Interviewer: A phenylalanine, with its large aromatic ring, stands out near the C-terminus of our target, a phage tail assembly protein from Pseudomonadota.

The target sequence is: MTKPIKQIASVTLEAPVIRGEQTIEVVELRRPQAGELRGLSLSDLLNMEVTAVIKLLPRISTPALLEQEVAALEPQDLVSIAAEIAGFLLPKSALEAGFQTA

The starting binder, a nanobody, is: QVQLVESGGGLVQAGGSLRLSCTASGRTFEIQITAWFRQAPGKERDRVSAITVRLDRIWYHDSVKGRFTISRDNAKNTVYLQMNSLKPEDTAVYYCAAAVGFLVYSESDFDYWGQGTQVTVSS

Structure prediction before any mutation:
Amino acid sequence: MTKPIKQIASVTLEAPVIRGEQTIEVVELRRPQAGELRGLSLSDLLNMEVTAVIKLLPRISTPALLEQEVAALEPQDLVSIAAEIAGFLLPKSALEAGFQTA
Amino acid sequence: QVQLVESGGGLVQAGGSLRLSCTASGRTFEIQITAWFRQAPGKERDRVSAITVRLDRIWYHDSVKGRFTISRDNAKNTVYLQMNSLKPEDTAVYYCAAAVGFLVYSESDFDYWGQGTQVTVSS
Repeated sequence: MTKPIKQIASVTLEAPVIRGEQTIEVVELRRPQAGELRGLSLSDLLNMEVTAVIKLLPRISTPALLEQEVAALEPQDLVSIAAEIAGFLLPKSALEAGFQTA
Repeated sequence: QVQLVESGGGLVQAGGSLRLSCTASGRTFEIQITAWFRQAPGKERDRVSAITVRLDRIWYHDSVKGRFTISRDNAKNTVYLQMNSLKPEDTAVYYCAAAVGFLVYSESDFDYWGQGTQVTVSS
């Protein structure tokens, strides 16, 4: 039984990013590769550490967001984005492994 | 901050069913995991089931697998625990708890707790 590895996620922003005449309502995120995680802590990303998300998002977003734009996101949009990142990084068995003590 | 309220507890005969609800209010967007715990008289509180809010991940304690089903309704900020084929050993106070992180190992990793709802299964 083969499951495709999710490569792309889309987040519709509750508060769109305004960039001059452009309005960004949807941010497409791709699964980060190991090089794109350089300098970032996996634990920080999974614990919703804002600095880590601010640094990662420009590397994996389409349209590519600037760090100041990420820093200005509404909290609920930041959480939605961080959750998709967690979905890329966490194995499907992570909840089971954590709660199932040996 | 988040407030959690459980409902749906009560007295039921062995083999019966109950559905528990856990409704969240406040900064509910913070919640990543909701879990049910239970505490029987004279025992420590123990894990029953857990569900992620935005990912498709669910966990059940072996003692409830096949009998209990956890589900969520994000529009209502509510997590349900459908309890079927109830046994007297399921008698406990059931608590819902919510975590803001994605990594949980024990009750100490849960940030918000309800006050609990009593479930009593008579034989």

How should we read what follows?

Designer: Everything said here about structure and binding comes from computed predictions, not measurements. Numbering runs sequentially along each chain, without an antibody scheme.

Interviewer: The first trial is S106Y, in the binder's CDR3 loop. What does a ring do there?

Designer: The starting design has no reliable placement on the target, so Ser106 has no contacts to describe. Predicted binding is about the same with tyrosine. The placement stays uncertain, and the start remains the working design.

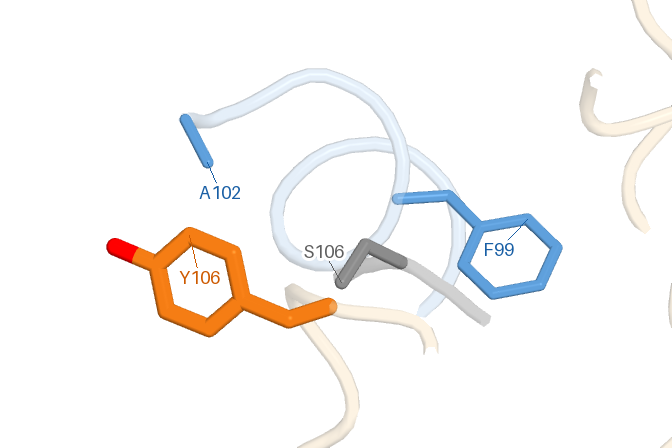
S106Y is shown with the old side chain in gray, the new one in orange, and target Phe99 and Ala102 in blue. Here and below, any dashes link polar atoms that lie close in one sampled model; a bond that most other predictions lack is treated as absent in the text.

Interviewer: What about V100L, F102Y and S106H together, all in CDR3 and all without defined contacts so far?

Designer: This version is predicted to bind better and becomes the working design. Binder Tyr102 makes a backbone-to-backbone hydrogen bond with target Leu46 and lies against Met48, Ala86 and Leu90. Binder His106 meets target Ala102, while Leu100 grazes target Met48. Covering that nonpolar patch plausibly settles the loop, but no single substitution can take the credit.

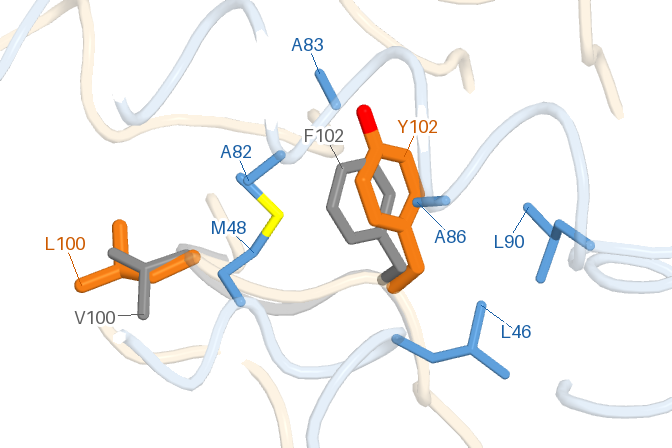
F102Y and V100L are shown with target Leu46, Met48, Ala86 and Leu90.

Interviewer: Tyr105 in CDR3 rests on target Gly98. What happens with Y105S?

Designer: The calculation has no real preference, so tyrosine stays. Serine also reaches target Gly98, suggesting that this contact needs no ring.

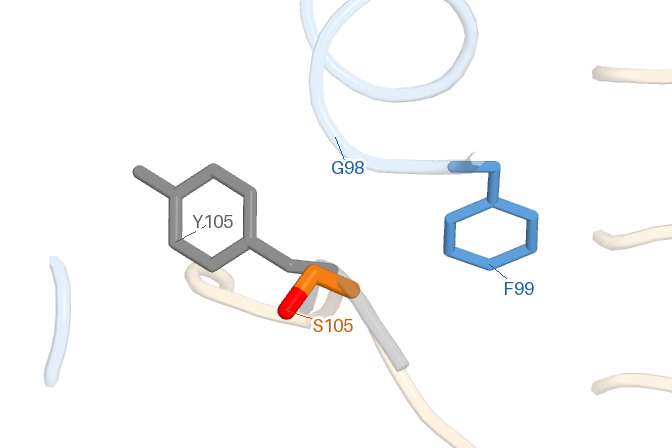
Y105S appears beside target Gly98 and Phe99.

Interviewer: How about D56E in CDR2, with L103H and Y105K in CDR3?

Designer: Binder Asp56 forms a salt bridge with target Lys3, Leu103 lies against target Ser43, Leu46 and Asn47, and Tyr105 meets target Gly98. The combination is expected to hurt and is dropped. The binder loses its defined placement, perhaps because polar histidine replaces leucine poorly, though the other substitutions may contribute.

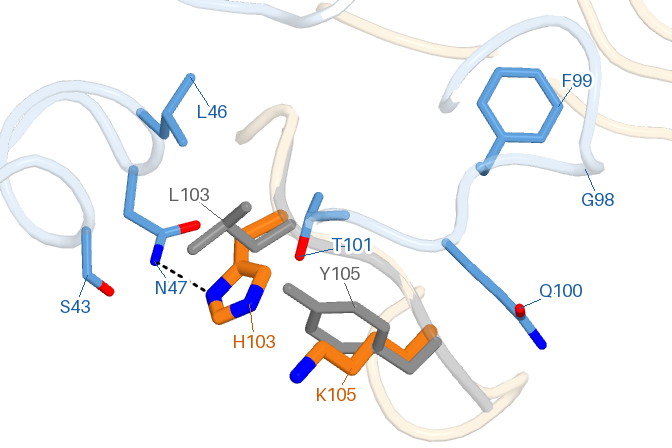
L103H and Y105K are shown with target Ser43, Leu46, Asn47 and Gly98.

Interviewer: Leu55 in CDR2 sits against target Gly87. What does L55T do?

Designer: It is predicted to weaken binding greatly, leaving no dependable arrangement of the complex. Glycine has no side chain, so it leaves a shallow spot on the target helix. Leucine probably fills that spot in a way the shorter, more polar threonine cannot.

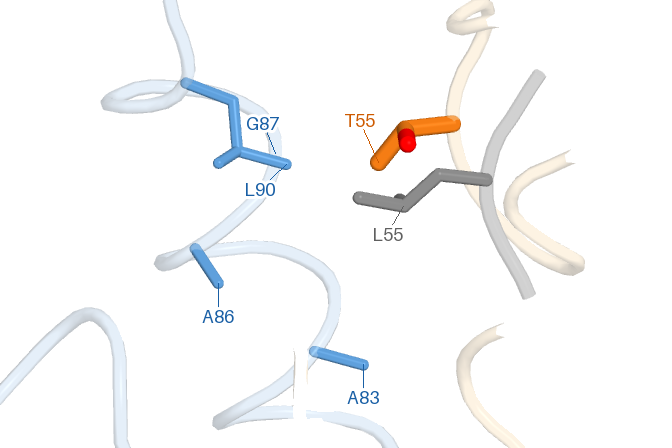
L55T appears with target Ala83, Ala86, Gly87 and Leu90.

Interviewer: And Y102H, exchanging one CDR3 ring for another?

Designer: Binder Tyr102 covers target Met48, Ala86 and Leu90 and bonds to the Leu46 backbone. The histidine variant is a far poorer predicted binder and cannot be placed reliably. Histidine has the same backbone atoms, so the likely problem is a smaller, more polar ring facing a hydrophobic patch.

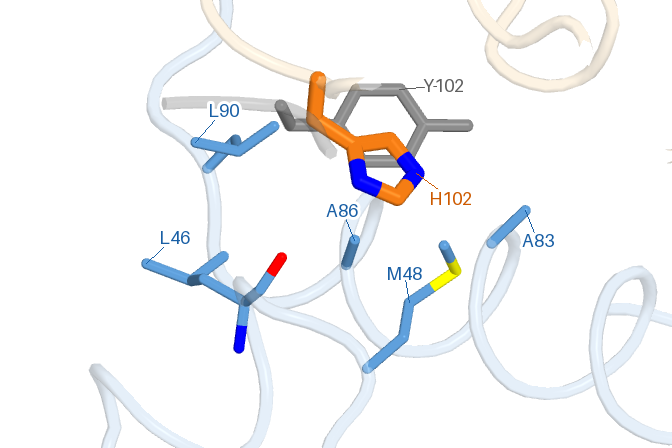
Y102H is shown among target Leu46, Met48, Ala86 and Leu90.

Interviewer: Ala35 in CDR1 only brushes target Phe99. What comes of A35M?

Designer: It is expected to help, and it joins the working design. Binder Met35 now packs against target Phe99. Its long, flexible, nonpolar side chain probably fills space beside the ring that alanine leaves empty.

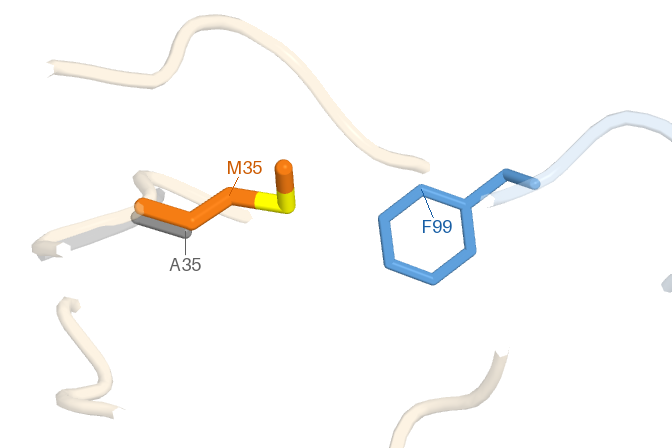
A35M appears next to target Phe99.

Interviewer: Also in CDR1, Gln32 contacts target Met48. How does Q32H fare?

Designer: It is disfavored by the calculation, so glutamine stays. Histidine still meets target Met48, while binder Trp59 loses contact with target Glu96. The local contacts do not explain the result.

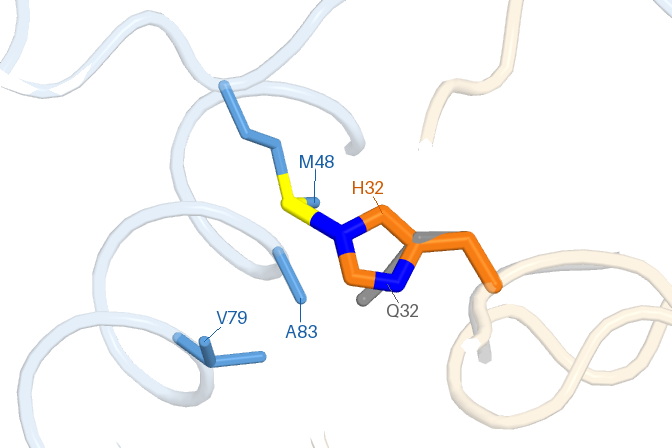
Q32H is shown with target Met48, Val79 and Ala83.

Interviewer: Suppose M35A comes with R54H and R57Y in CDR2?

Designer: Binder Met35 touches target Phe99, and Arg54 touches target Ala83. Binder Arg57 rests on target Leu90 and hydrogen bonds to the backbone of Leu90 and Pro91. The set is predicted to bind worse and is not kept. His54 retains target Ala83 and Tyr57 reaches target Lys92, Leu95, Glu96 and Phe99, but Ala35 has no stable contact. Losing the methionine's packing is a plausible cost, though it is not isolated here.

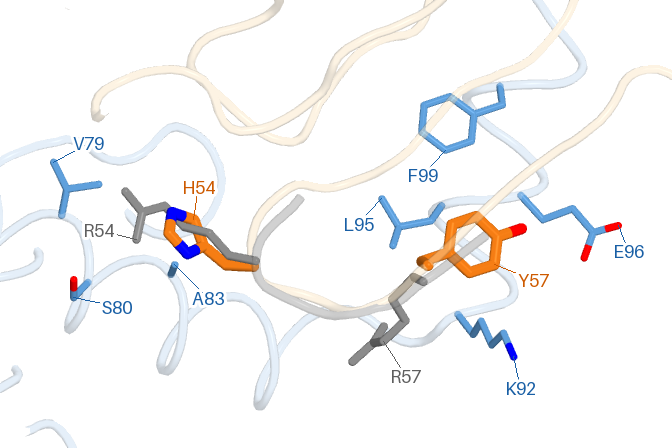
R57Y and R54H appear with target Ala83, Lys92, Leu95, Glu96 and Phe99.

Interviewer: What about R57T alone, replacing the arginine that bonds to target Leu90 and Pro91?

Designer: That is predicted to strengthen binding and is carried forward. Binder Thr57 settles against target Lys92, Leu95 and Glu96, although Trp59 loses its contact with that glutamate. A compact side chain may suit this helix better than a long, positive one near target Lys92, even at the price of hydrogen bonds.

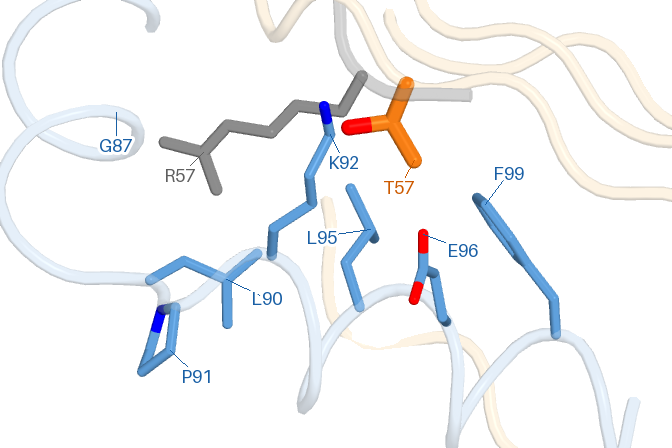
R57T is shown with target Leu90, Pro91, Lys92, Leu95 and Glu96.

Interviewer: Val104 in CDR3 leans on target Phe99. What does V104L change?

Designer: Predicted binding is essentially unchanged, and the working design keeps valine. Leucine touches target Gly98 as well as Phe99, and binder Phe110 gains target Ala102. Either aliphatic residue seems to fit, and extra contacts need not improve a design.

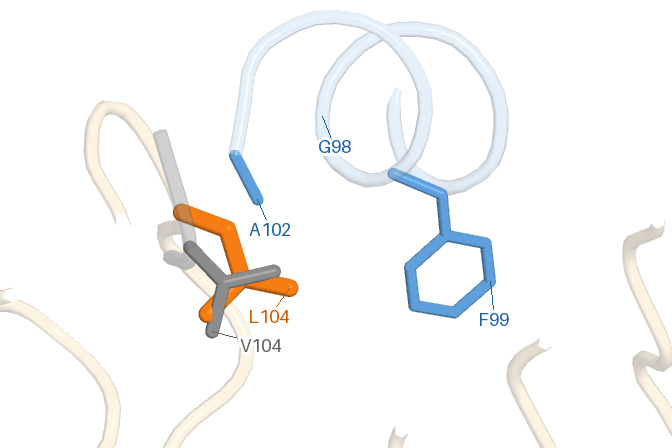
V104L appears beside target Gly98, Phe99 and Ala102.

Interviewer: Next come I33A in CDR1 and T52N and W59Y in CDR2. What do they do?

Designer: Binder Ile33 contacts target Phe99, Thr52 skims target Leu95 and Phe99, and Trp59 covers target Phe99 and Gln100. Together the substitutions are strongly disfavored by the calculation, and no clear binding arrangement survives. Shrinking two hydrophobic side chains probably opens the enclosure around target Phe99, though individual effects cannot be separated.

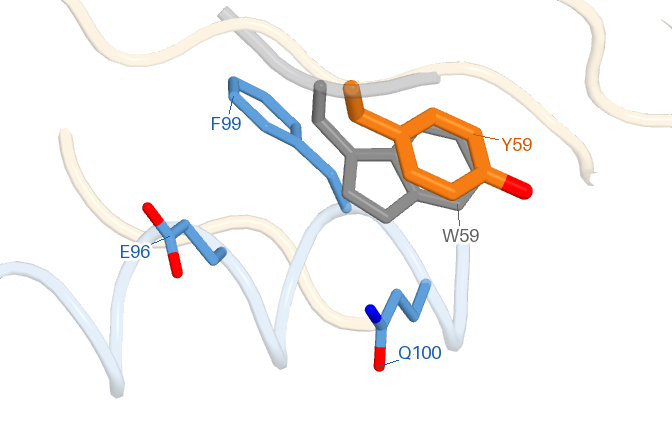
W59Y is shown with target Glu96, Phe99 and Gln100.

Interviewer: And M35A combined with Y102L and L103F?

Designer: Binder Met35 now meets target Phe99 and Ala102. Tyr102 bonds to the target's Leu46 backbone and covers its Met48, Ala86, Leu90 and Leu95, while Leu103 meets target Ser43, Leu46 and Asn47. This variant is predicted to bind far worse, with no trustworthy placement. Disturbing both hydrophobic regions at once is the likely reason.

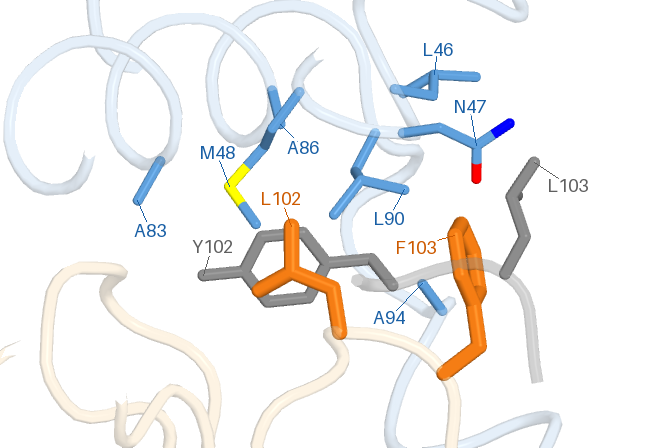
Y102L and L103F appear with target Leu46, Asn47, Met48, Ala86 and Leu90.

Interviewer: What happens with V53W in CDR2, plus V104L and Y105R?

Designer: Binder Val53 has no consistent contact, Val104 touches target Phe99, and Tyr105 grazes target Gly98, Thr101 and Ala102. The result is a better predicted binder, and all three enter the working design. Trp53 still has no stable partner, Leu104 meets target Gly98 and Phe99, and Arg105 brushes target Thr101 and Ala102. Elsewhere, the binder's framework Arg47 gains packing with target Thr101 and a hydrogen bond to the backbone of Ala102, a residue binder Phe110 now touches too. The target's tail may be held better. Since V104L alone makes little difference, one or both of its companions probably matter, perhaps indirectly.

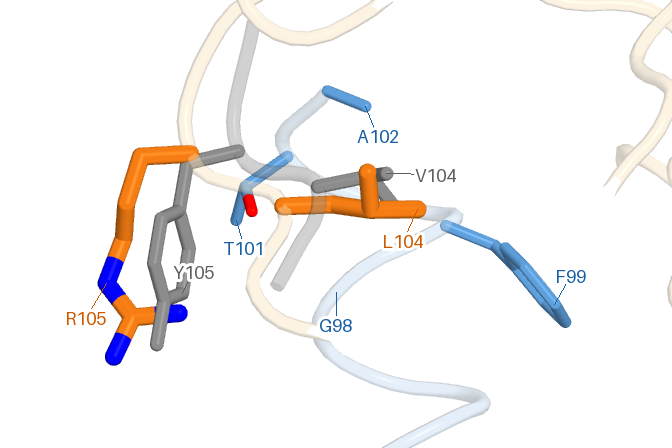
V104L and Y105R are shown with target Gly98, Phe99, Thr101 and Ala102.

Interviewer: How do T57E, L103H and R105M fare together?

Designer: Binder Thr57 rests on target Lys92 and Leu95, and Arg105 skims the target's tail. Leu103 meets target Ser43, Leu46 and Asn47, with a backbone hydrogen bond to the last. The trio is expected to hurt badly. Glu57 forms a salt bridge with target Lys92 but loses Leu95, His103 keeps only packing with target Asn47, and Met105 has no lasting contact. The new charge pair apparently cannot repay those losses.

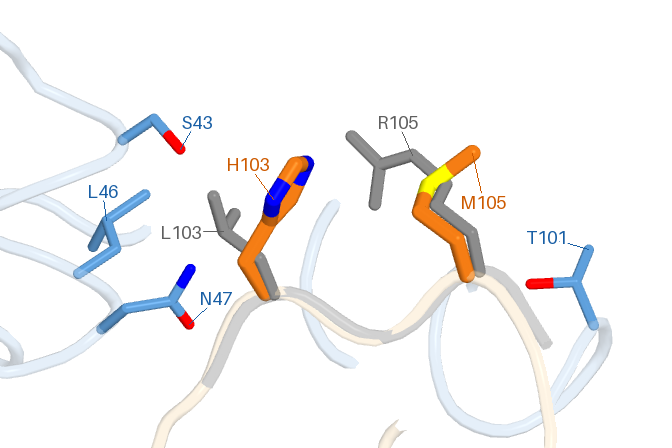
L103H and R105M appear with target Ser43, Leu46, Asn47 and Thr101.

Interviewer: Gly101 in CDR3 lightly touches target Leu46, Asn47 and Met48. What about G101P?

Designer: It is predicted to weaken binding sharply. Proline makes no steady contact, binder Tyr102 loses its backbone bond to target Leu46, and binder Arg47 loses its Thr101 packing and Ala102 bond on the target's tail. Binder Arg54 gains target Ser80 and Leu100 gains target Met48, evidently without compensating. Proline's restricted backbone probably prevents the loop shape that glycine allows.

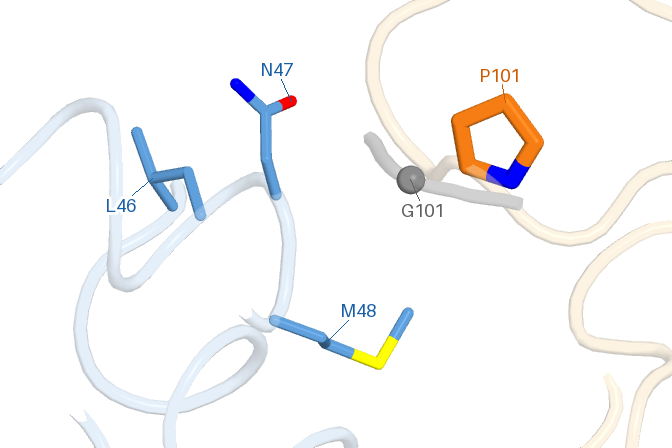
G101P is shown beside target Leu46, Asn47 and Met48.

Interviewer: Ala50 in CDR2 sits against target Phe99. What does A50I do?

Designer: It gives a poorer predicted binder, so alanine stays. Ile50 touches target Gly98 and Phe99, binder Thr52 and Thr57 gain that phenylalanine, and Trp59 gains that glycine. However, binder Met35 loses target Phe99, and Arg47 loses its packing with target Thr101 and its bond to Ala102. The added bulk may shift the target's terminal helix.

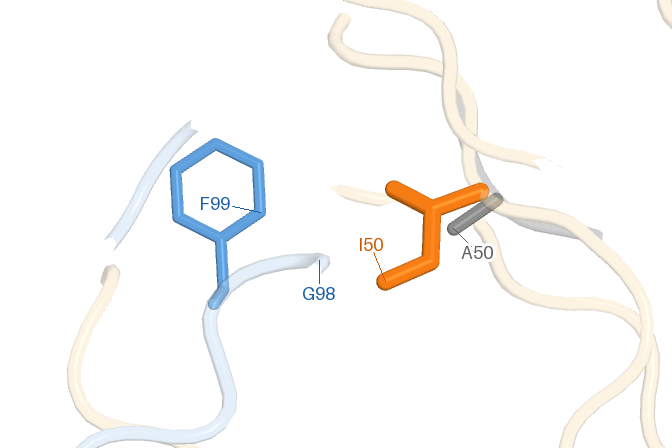
A50I appears with target Gly98 and Phe99.

Interviewer: And L55Y, at the CDR2 leucine lying on target Gly87?

Designer: It is disfavored by the calculation. Tyrosine keeps that contact and adds hydrogen bonds to the backbone of target Ala83 and Gly87, yet binder Arg47 loses the same tail contacts. Taken with the threonine trial, this suggests that leucine's size and nonpolar shape suit the spot.

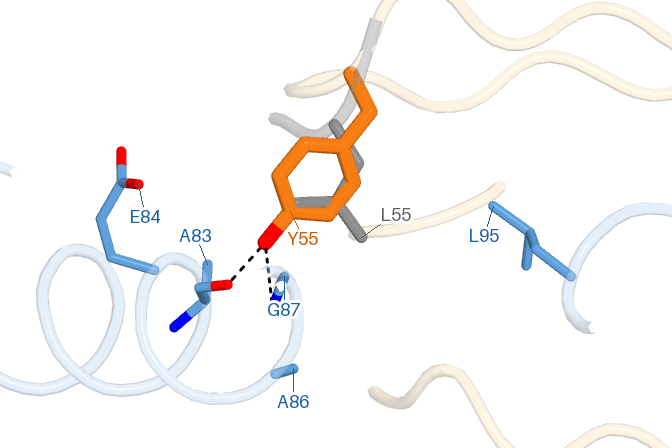
L55Y is shown with target Ala83, Ala86 and Gly87.

Interviewer: What about I33Y in CDR1, with R54I and I58K in CDR2?

Designer: Binder Ile33 meets target Phe99, Arg54 meets target Ala83, and Ile58 grazes target Glu96. The combination is predicted to bind much worse. Each replacement keeps its partner, while binder Thr52 gains target Phe99 and Tyr102 gains target Leu95. But binder Arg47 loses target Gln100 and its bond to Ala102, and Phe110 also loses that alanine. A loosened tail may be responsible, though the contacts do not say which substitution causes it.

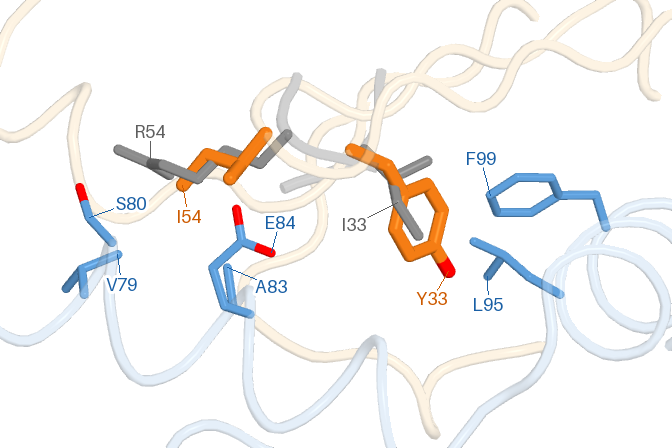
R54I and I33Y appear with target Ala83, Leu95 and Phe99.

Interviewer: Which design comes out best overall?

Designer: The working design carrying A35M, V53W, R57T, V100L, F102Y, V104L, Y105R and S106H. It is predicted to bind far better than the start, with moderate confidence in the modelled interface.

Its sequence is: QVQLVESGGGLVQAGGSLRLSCTASGRTFEIQITMWFRQAPGKERDRVSAITWRLDTIWYHDSVKGRFTISRDNAKNTVYLQMNSLKPEDTAVYYCAAALGYLLRHESDFDYWGQGTQVTVSS

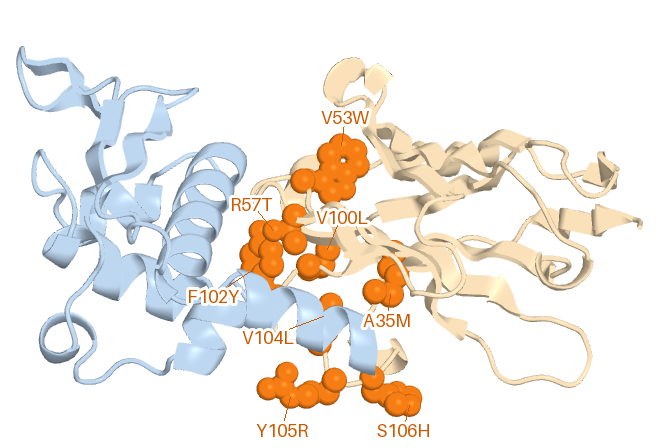
The whole final complex shows the target in pale blue and the binder in pale orange, with side chains that differ from the start as orange spheres.

Interviewer: So what does this target want from a binder?

Designer: The predictions favor a hydrophobic enclosure for target Phe99, built from binder Ile33, Met35, Ala50, Trp59 and Leu104. Position 35 benefits from reach, position 50 does better small, and position 104 accepts valine or leucine.

They also favor binder Tyr102 over target Met48, Ala86 and Leu90, and Leu103 against target Ser43, Leu46 and Asn47, with a flexible Gly101 probably permitting their backbone hydrogen bonds. In CDR2, they prefer Leu55 on target Gly87 and a compact Thr57 beside target Lys92 and Leu95. Binder Arg47 and Phe110 hold the target's tail, a grip that several poorer variants loosen.

The calculations argue against histidine at binder position 32 or 102, proline at 101, extra bulk at 50, and threonine or tyrosine at 55. Replacing binder Ile33 or Leu103 also looks risky, though that evidence comes only from combined substitutions. A new hydrogen bond or salt bridge is not expected to help if it comes at the cost of this packing.